Interviewer: A helical tyrosine near the end of the target's chain has several binder side chains gathered around it. The target is a putative gamma-glutamylcyclotransferase from Actinomycetes, and the binder is a nanobody.

Target sequence: MPLFVYGTLCFEEVLGALLGRVPCAEPAALAGWRAAALARRPYPGLVPAPGGLARGCLLRGLTPEECAVLDAFEGAEYTMRAVAVDGGRAARTYVWCGGDVLAEDWDAERYAERVIAAYGR

Starting nanobody: EVQLVESGGGLVKPGGSLRLSCAASGFTDSYTTMAWFRQAPGKEREFVSKIYGSGSTYYADSVKGRFTISRDNAKNSLYLQMNSLRAEDTAVYYCARLYIRGKELKTIWGQGTLVTVSS

This is the structural model for those sequences.
């Protein structure tokens, strides 16, 4: 089952460092949810949002070992849920279980700047 | 703790070749992304090449076809074979290890090795 990602795992640099390769990915969106900014964290949390939309990617062809790496990366503050992206495509995704959820959505463009900075512009 | 030590820099004539090495010490696993960057005088550090744990390689357009990245996991070493060198390749070359700590992408840098391409 494909994995829907919406935050830091949308970045090839992050996936490459975690998995040693970049999985096949395609754009996707999840209705009824949002990728929320989290207080004092550079990464988002996926939370329910009636009428909302979380944009991201579907990752395909992950091995069980790669899935375990991603589970460990996300950690205990996220849990796995079955979802339907783009009006019916079955997927699974990481849902935020913690607090500190802010009213604004996570800013992927600002996170992209952090990735560029890690490369030493 | 991980340290990266570059070697193999030097003075070379245009059209020449040079092979850079980067020895990693400490706790380095074979699944991390390794990369070469360079910084010419008065310029920002720029990407040259990277190799993922899988062995997949990527190159900046300016070096593609001339430079080859490789690694030897048994020796914890990263290499950059530089052929057909040009004056614009003059720079300090840095080895980098890209890894995830917490939920952030981090980079460990070496101290650099100078490559000068000059008549």

How should I picture the pair?

Designer: That tyrosine is the target's Tyr119, met by the binder's framework residues Phe37 and Trp109 and by Leu98 in CDR3. Numbering is sequential along each chain, with no antibody scheme. Every structure and binding outcome here is a computer prediction, not a measurement. Each variant is compared with the template, the best design so far.

Interviewer: The binder's Lys50, in CDR2, only grazes target Tyr119. Does Lys50→Leu make it a weaker binder?

Designer: Yes, much weaker by prediction, with no reliable pose. So light a contact doesn't explain the loss.

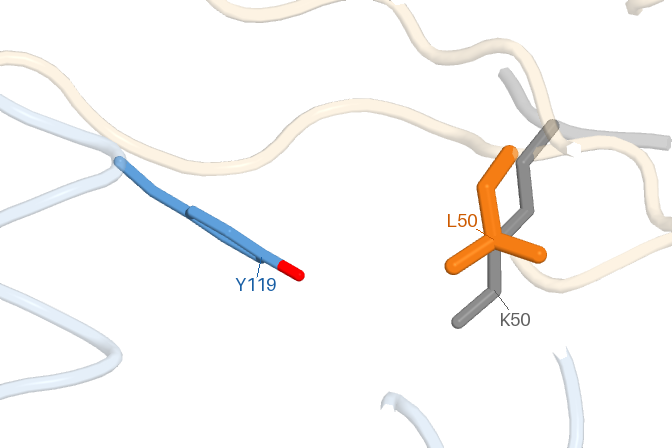
Lys50→Leu beside target Tyr119, with the old side chain grey, the new one orange and the target blue. Here and below, any dashes link polar atoms that lie close in one sampled model; some don't hold up in repeat predictions, and the text doesn't count them.

Interviewer: In CDR3, Lys103 lies against target Tyr43, Phe73 and Tyr78 and forms a salt bridge with Glu74. Does Lys103→Leu strengthen the hold?

Designer: No, predicted binding gets far weaker, and the binder has no clear placement. Leucine probably lacks the reach and charge to pass the rings and pair with Glu74.

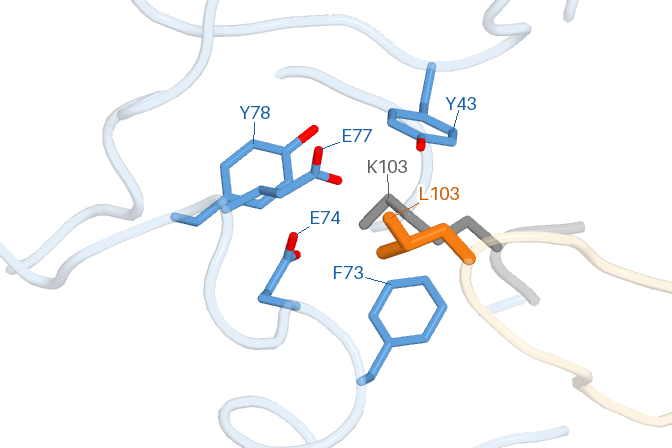
Lys103→Leu among target Tyr43, Phe73, Glu74 and Tyr78.

Interviewer: CDR2's Tyr52 rests on target Gly16 and Val22. Does Tyr52→Asp favour or disfavour binding?

Designer: It disfavours binding in the model, leaving the pose uncertain. Aspartate may give up the ring's packing while bringing negative charge near target Glu12.

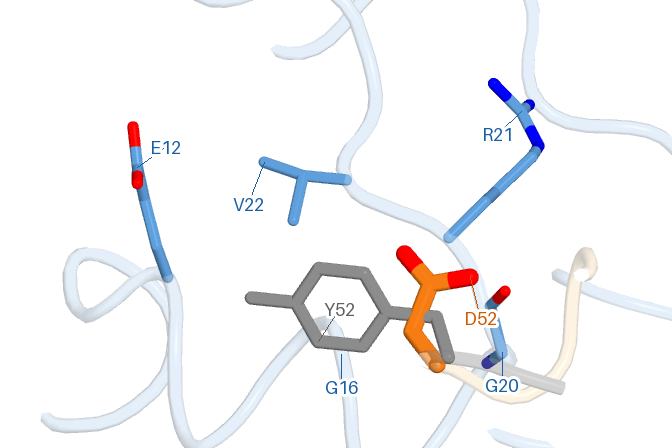
Tyr52→Asp laid onto the template's pose, near target Glu12, Gly16 and Val22.

Interviewer: Gly102 in CDR3 has no lasting contact with the target. How does binding shift, if at all, with Gly102→Ile?

Designer: The prediction shifts downward, and no dependable complex emerges. The loop may need glycine's backbone freedom, which a branched side chain restricts.

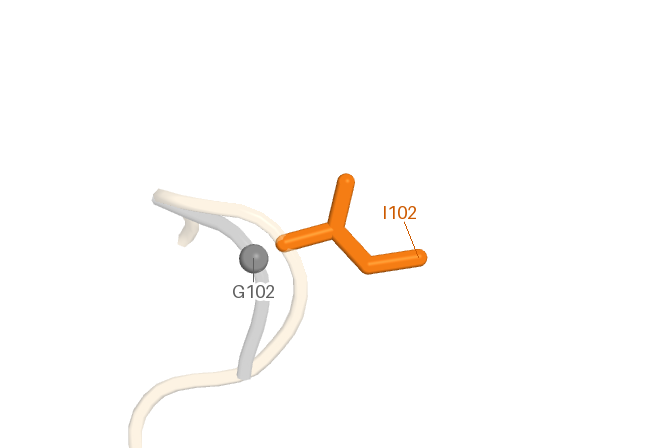
Gly102→Ile, with no target residue near enough to draw.

Interviewer: Thr33 in CDR1 hydrogen-bonds to the backbone of target Gly16. Does Thr33→Asp weaken the binder?

Designer: Yes, it is predicted to be far weaker, with no settled pose. Threonine can donate a hydrogen bond to a backbone carbonyl and charged aspartate cannot, which may be the reason.

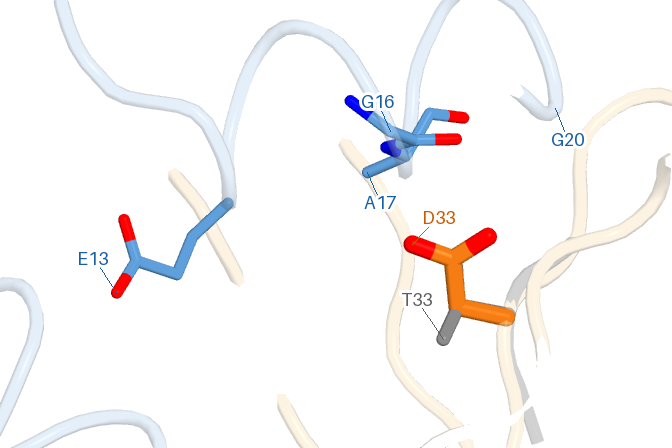
Thr33→Asp near target Glu13, Gly16 and Ala17.

Interviewer: CDR3's Ile100 nestles among target Val14, Ala17, Leu18 and Phe73. Does Ile100→Leu tighten the grip?

Designer: No, computed binding gets weaker. Leucine touches the same residues, so the contacts alone don't say why. Perhaps isoleucine's branching fits this hydrophobic pocket more closely.

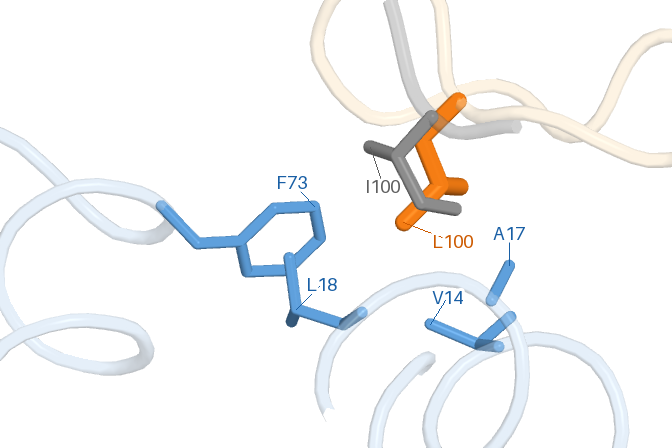
Ile100→Leu among target Val14, Ala17, Leu18 and Phe73.

Interviewer: Leu105, also in CDR3, leans on target Glu13 and Ala118. Tell me whether Leu105→Asp favours or disfavours binding.

Designer: It strongly disfavours predicted binding, and the docking becomes unreliable. A carboxylate here probably loses nonpolar packing and repels Glu13.

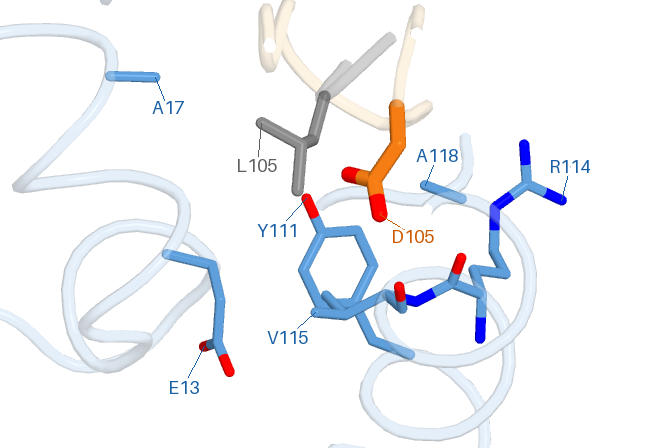
Leu105→Asp laid onto the template's pose, near target Glu13, Val115 and Ala118.

Interviewer: Back to the binder's Ile100, in its hydrophobic pocket. Can you tell me how binding moves, if at all, with Ile100→Lys?

Designer: Sharply downward in the model, which finds no convincing pose. Burying a charge among nonpolar side chains is likely to be costly.

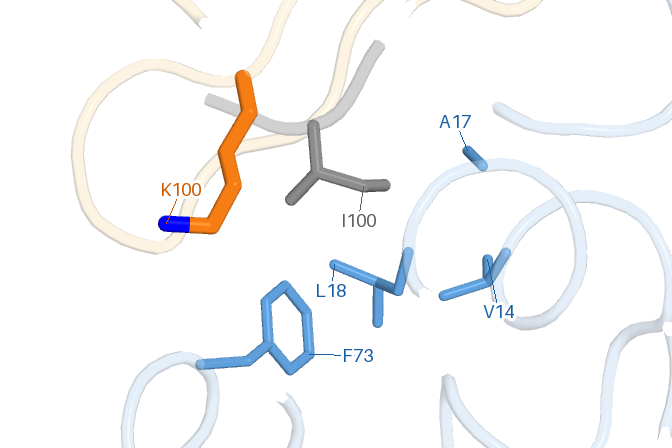
Ile100→Lys among target Val14, Ala17, Leu18 and Phe73.

Interviewer: The template still has Tyr52 over target Gly16 and Val22. Does Tyr52→Lys make a weaker binder?

Designer: No, predicted binding is about the same, and tyrosine stays. Lysine forms a salt bridge with target Glu12, and the pose shifts. Binder Thr33 and Ala35 now meet Tyr119, and Phe37 meets Ala118, while binder Gly53, Ile100 and Lys103 lose contacts with Gly20, Val14 and Phe73 respectively. The gains and losses seem to cancel.

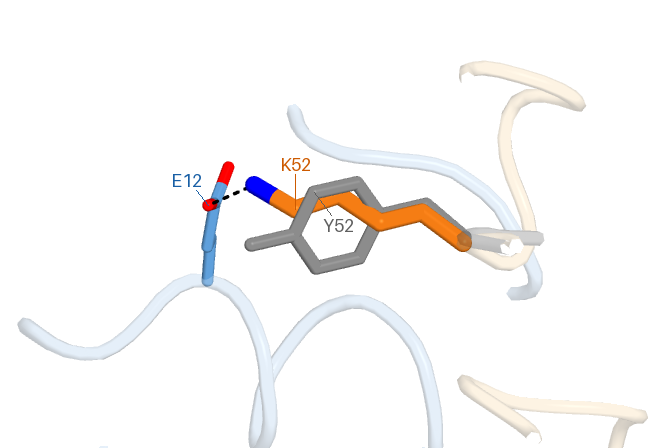
Tyr52→Lys beside target Glu12, with the old binder laid onto the new pose.

Interviewer: The binder's Lys103 has both aromatic neighbours and the acidic Glu74 on the target. Does Lys103→Trp strengthen binding?

Designer: No, binding is expected to be much weaker, and no firm pose appears. Taken with the leucine variant, this suggests that hydrophobic bulk cannot stand in for a slender chain with a positive tip.

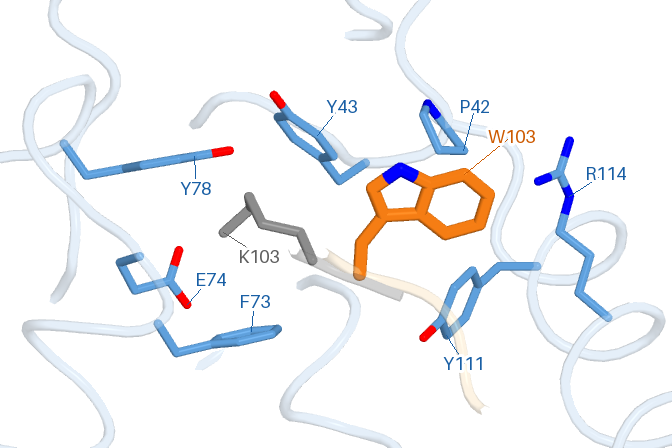
Lys103→Trp near target Tyr43, Phe73, Glu74 and Tyr78.

Interviewer: Take the binder's Leu105 again, against target Glu13 and Ala118. Is Leu105→Glu favourable or unfavourable?

Designer: Very unfavourable by prediction, with the binder's position unresolved. The longer acid fares like aspartate, pointing to charge or lost hydrophobicity more than reach.

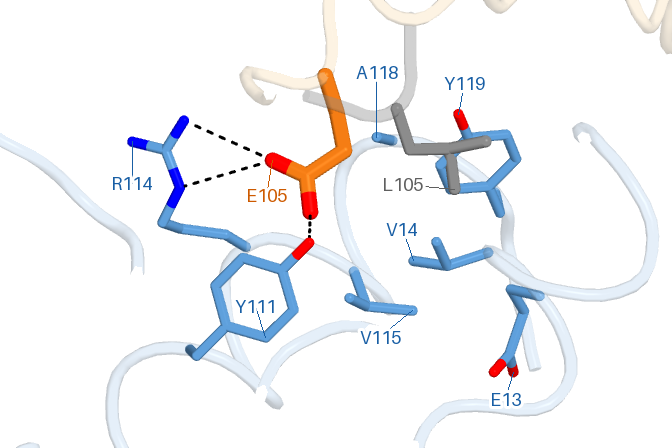
Leu105→Glu near target Glu13, Val115, Ala118 and Tyr119.

Interviewer: Gly53 in CDR2 shares a backbone hydrogen bond with target Gly20. Does binding shift with Gly53→His?

Designer: The prediction hardly shifts, so the template keeps glycine. Histidine lies against target Leu19 and Gly20, and binder Lys103 gains a hydrogen bond to Glu74's backbone. Binder Ser54 loses its backbone-to-backbone bond with Gly20, which may offset those gains.

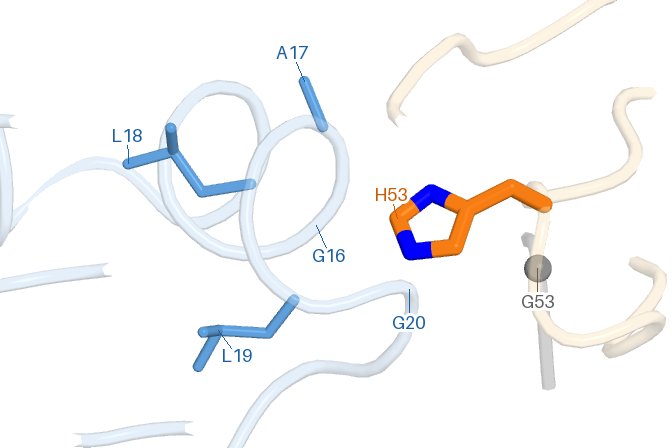
Gly53→His beside the target stretch from Gly16 to Gly20.

Interviewer: That Ser54 bonds to target Gly20 through both backbone and side chain. Does Ser54→Asp weaken the binder?

Designer: No, it is predicted to be stronger, and this becomes the template. Aspartate keeps the backbone bond and settles against target Arg21, whose positive charge plausibly suits it, although no salt bridge appears. Meanwhile binder Lys103 leaves Phe73, and binder Glu104 loses its contact with Pro42 and its salt bridge to Arg114.

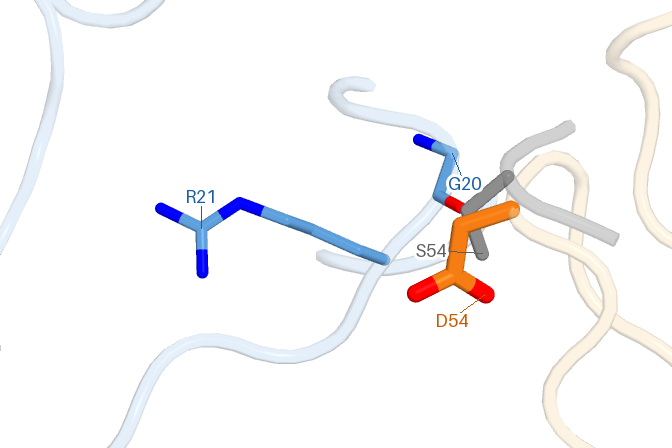
Ser54→Asp beside target Gly20 and Arg21.

Interviewer: Asp29 in CDR1 makes no consistent target contact. Does Asp29→Phe strengthen the hold?

Designer: Yes, it strengthens modelled binding and joins Asp54 in the template. Phenylalanine has no consistent contact either, so the effect may be indirect, through loop shape. Binder Tyr99 gains a backbone hydrogen bond to target Tyr119, and Lys103 presses against target Phe73 and Glu74, while Leu105 parts from target Glu13.

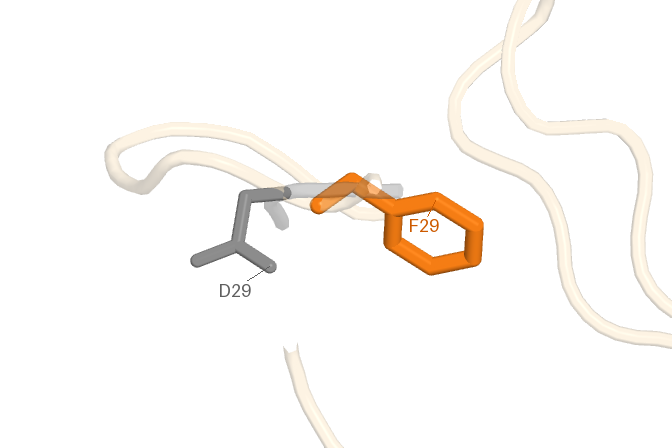
Asp29→Phe, with no target residue within drawing range.

Interviewer: The new template retains Ile100 in the pocket by target Leu18 and Phe73. Does Ile100→Arg favour or disfavour binding?

Designer: It heavily disfavours computed binding, giving no trustworthy pose. As with lysine, a long, charged side chain seems unsuited to this nonpolar pocket.

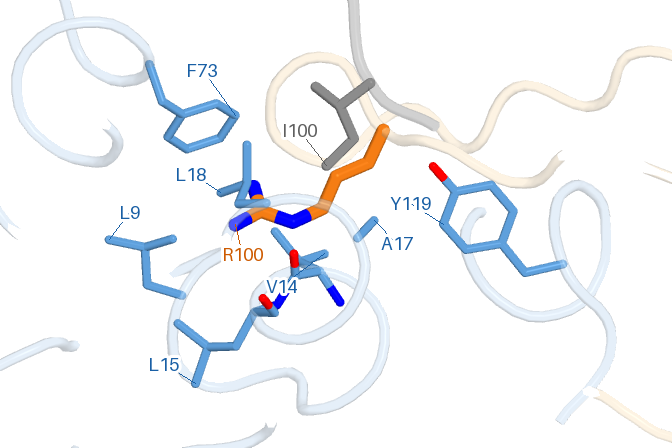
Ile100→Arg laid onto the template's pose, among target Val14, Ala17, Leu18 and Phe73.

Interviewer: CDR3's Tyr99 bonds through its backbone to target Tyr119. How does binding shift, if at all, with Tyr99→Phe?

Designer: It stays roughly level in the prediction, and the template is unchanged. The backbone bond persists, so the binder's hydroxyl appears dispensable.

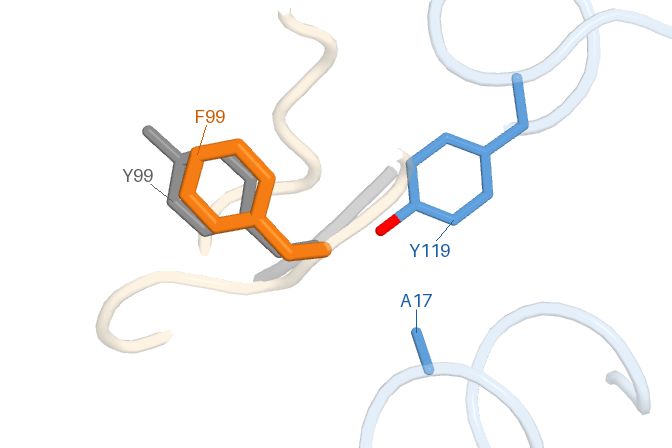
Tyr99→Phe near target Ala17 and Tyr119.

Interviewer: In this template, Lys50 just brushes target Glu13. Does Lys50→Tyr make a weaker binder?

Designer: Yes, far weaker in the model, without a well-defined complex. Both tyrosine and leucine remove a positive charge near the target's acidic Glu12 and Glu13, so that charge may matter more than the slight contact suggests.

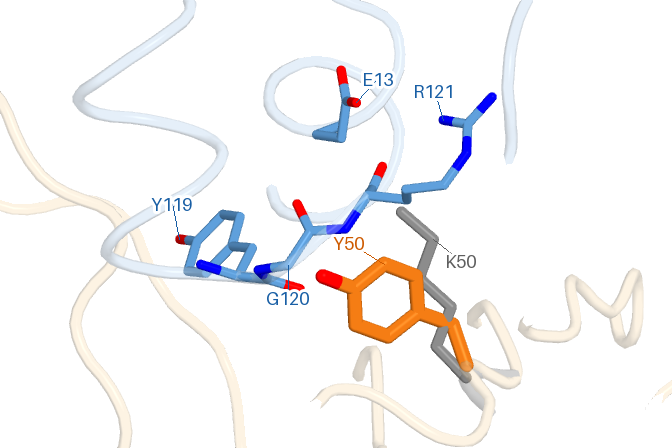
Lys50→Tyr laid onto the template's pose, near target Glu13, Tyr119 and Arg121.

Interviewer: Tyr58 in CDR2 has no regular partner on the target. Does Tyr58→Arg strengthen the hold?

Designer: Yes, predicted binding strengthens, and the replacement is carried forward. Arginine forms a salt bridge with target Glu12. Binder Tyr52 also hydrogen-bonds to Glu12, Lys50 pairs with target Glu13, and framework Phe47 meets target Arg121. Better charge matching along this helix is the likely reason.

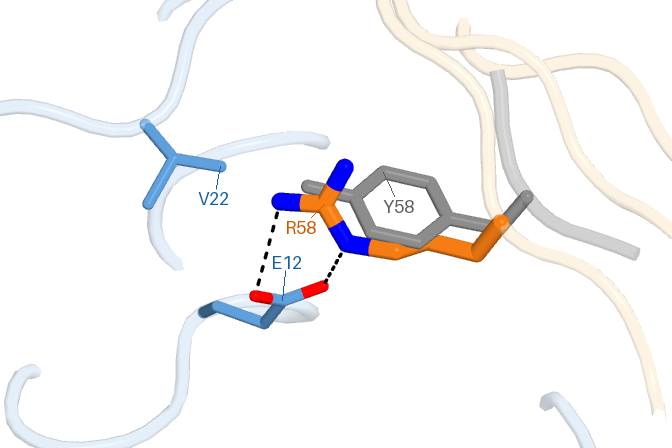
Tyr58→Arg near target Glu12 and Val22.

Interviewer: CDR3's Leu98 sits against target Tyr119. Comment on whether Leu98→Phe favours or disfavours binding.

Designer: It greatly disfavours predicted binding, so leucine stays. Phenylalanine still touches Tyr119, and binder Lys50 gains contact with that ring and a salt bridge to Glu12. But binder Tyr99 loses its bond to Tyr119, Ile100 leaves target Val14, and Lys103 stops packing against target Glu74. The larger side chain may push CDR3 out of its seat.

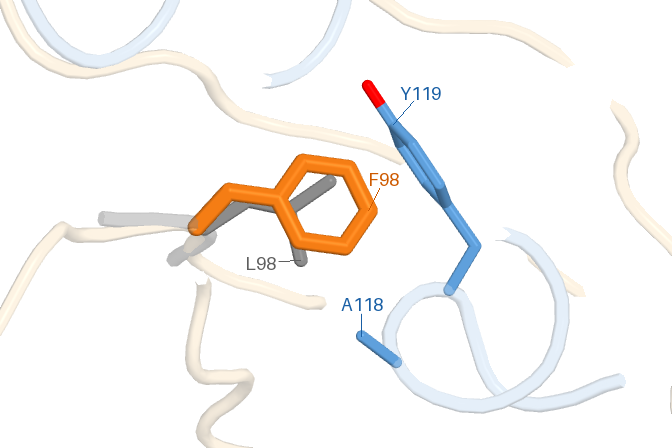
Leu98→Phe beside target Ala118 and Tyr119.

Interviewer: Which design ranks highest overall?

Designer: The one carrying Asp29→Phe/Ser54→Asp/Tyr58→Arg. It is predicted to bind far better than the start, with a confidently modelled interface.

Its sequence: EVQLVESGGGLVKPGGSLRLSCAASGFTFSYTTMAWFRQAPGKEREFVSKIYGDGSTRYADSVKGRFTISRDNAKNSLYLQMNSLRAEDTAVYYCARLYIRGKELKTIWGQGTLVTVSS

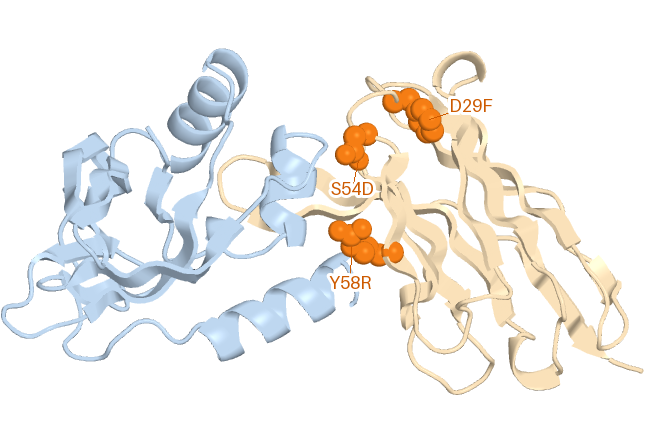
The whole final complex, with the target pale blue, the binder pale orange and the side chains that differ from the start as orange spheres.

Interviewer: So what does this target want from a binder?

Designer: The predictions favour closely fitted hydrophobic side chains at the centre. On the binder, that means isoleucine at 100 for the pocket of Val14, Ala17, Leu18 and Phe73, and leucines at 98 and 105, with Phe37, around target Tyr119.

Around that centre, they favour complementary charges: binder Lys103 for Glu74, Lys50 for Glu13, Arg58 for Glu12, and Asp54 beside Arg21. Binder Tyr52 covers target Gly16 and Val22, while the backbone at binder positions 53 and 54 bonds to target Gly20. They also favour Phe29 and Gly102 in the binder, perhaps for loop shape.

They argue against acids at binder positions 33, 52 and 105, positive charge at 100, and trading either Lys50 or Lys103 for a hydrophobic residue. Even conservative replacements in the centre call for care, since leucine at 100 and phenylalanine at 98 keep their target partners yet lower predicted binding.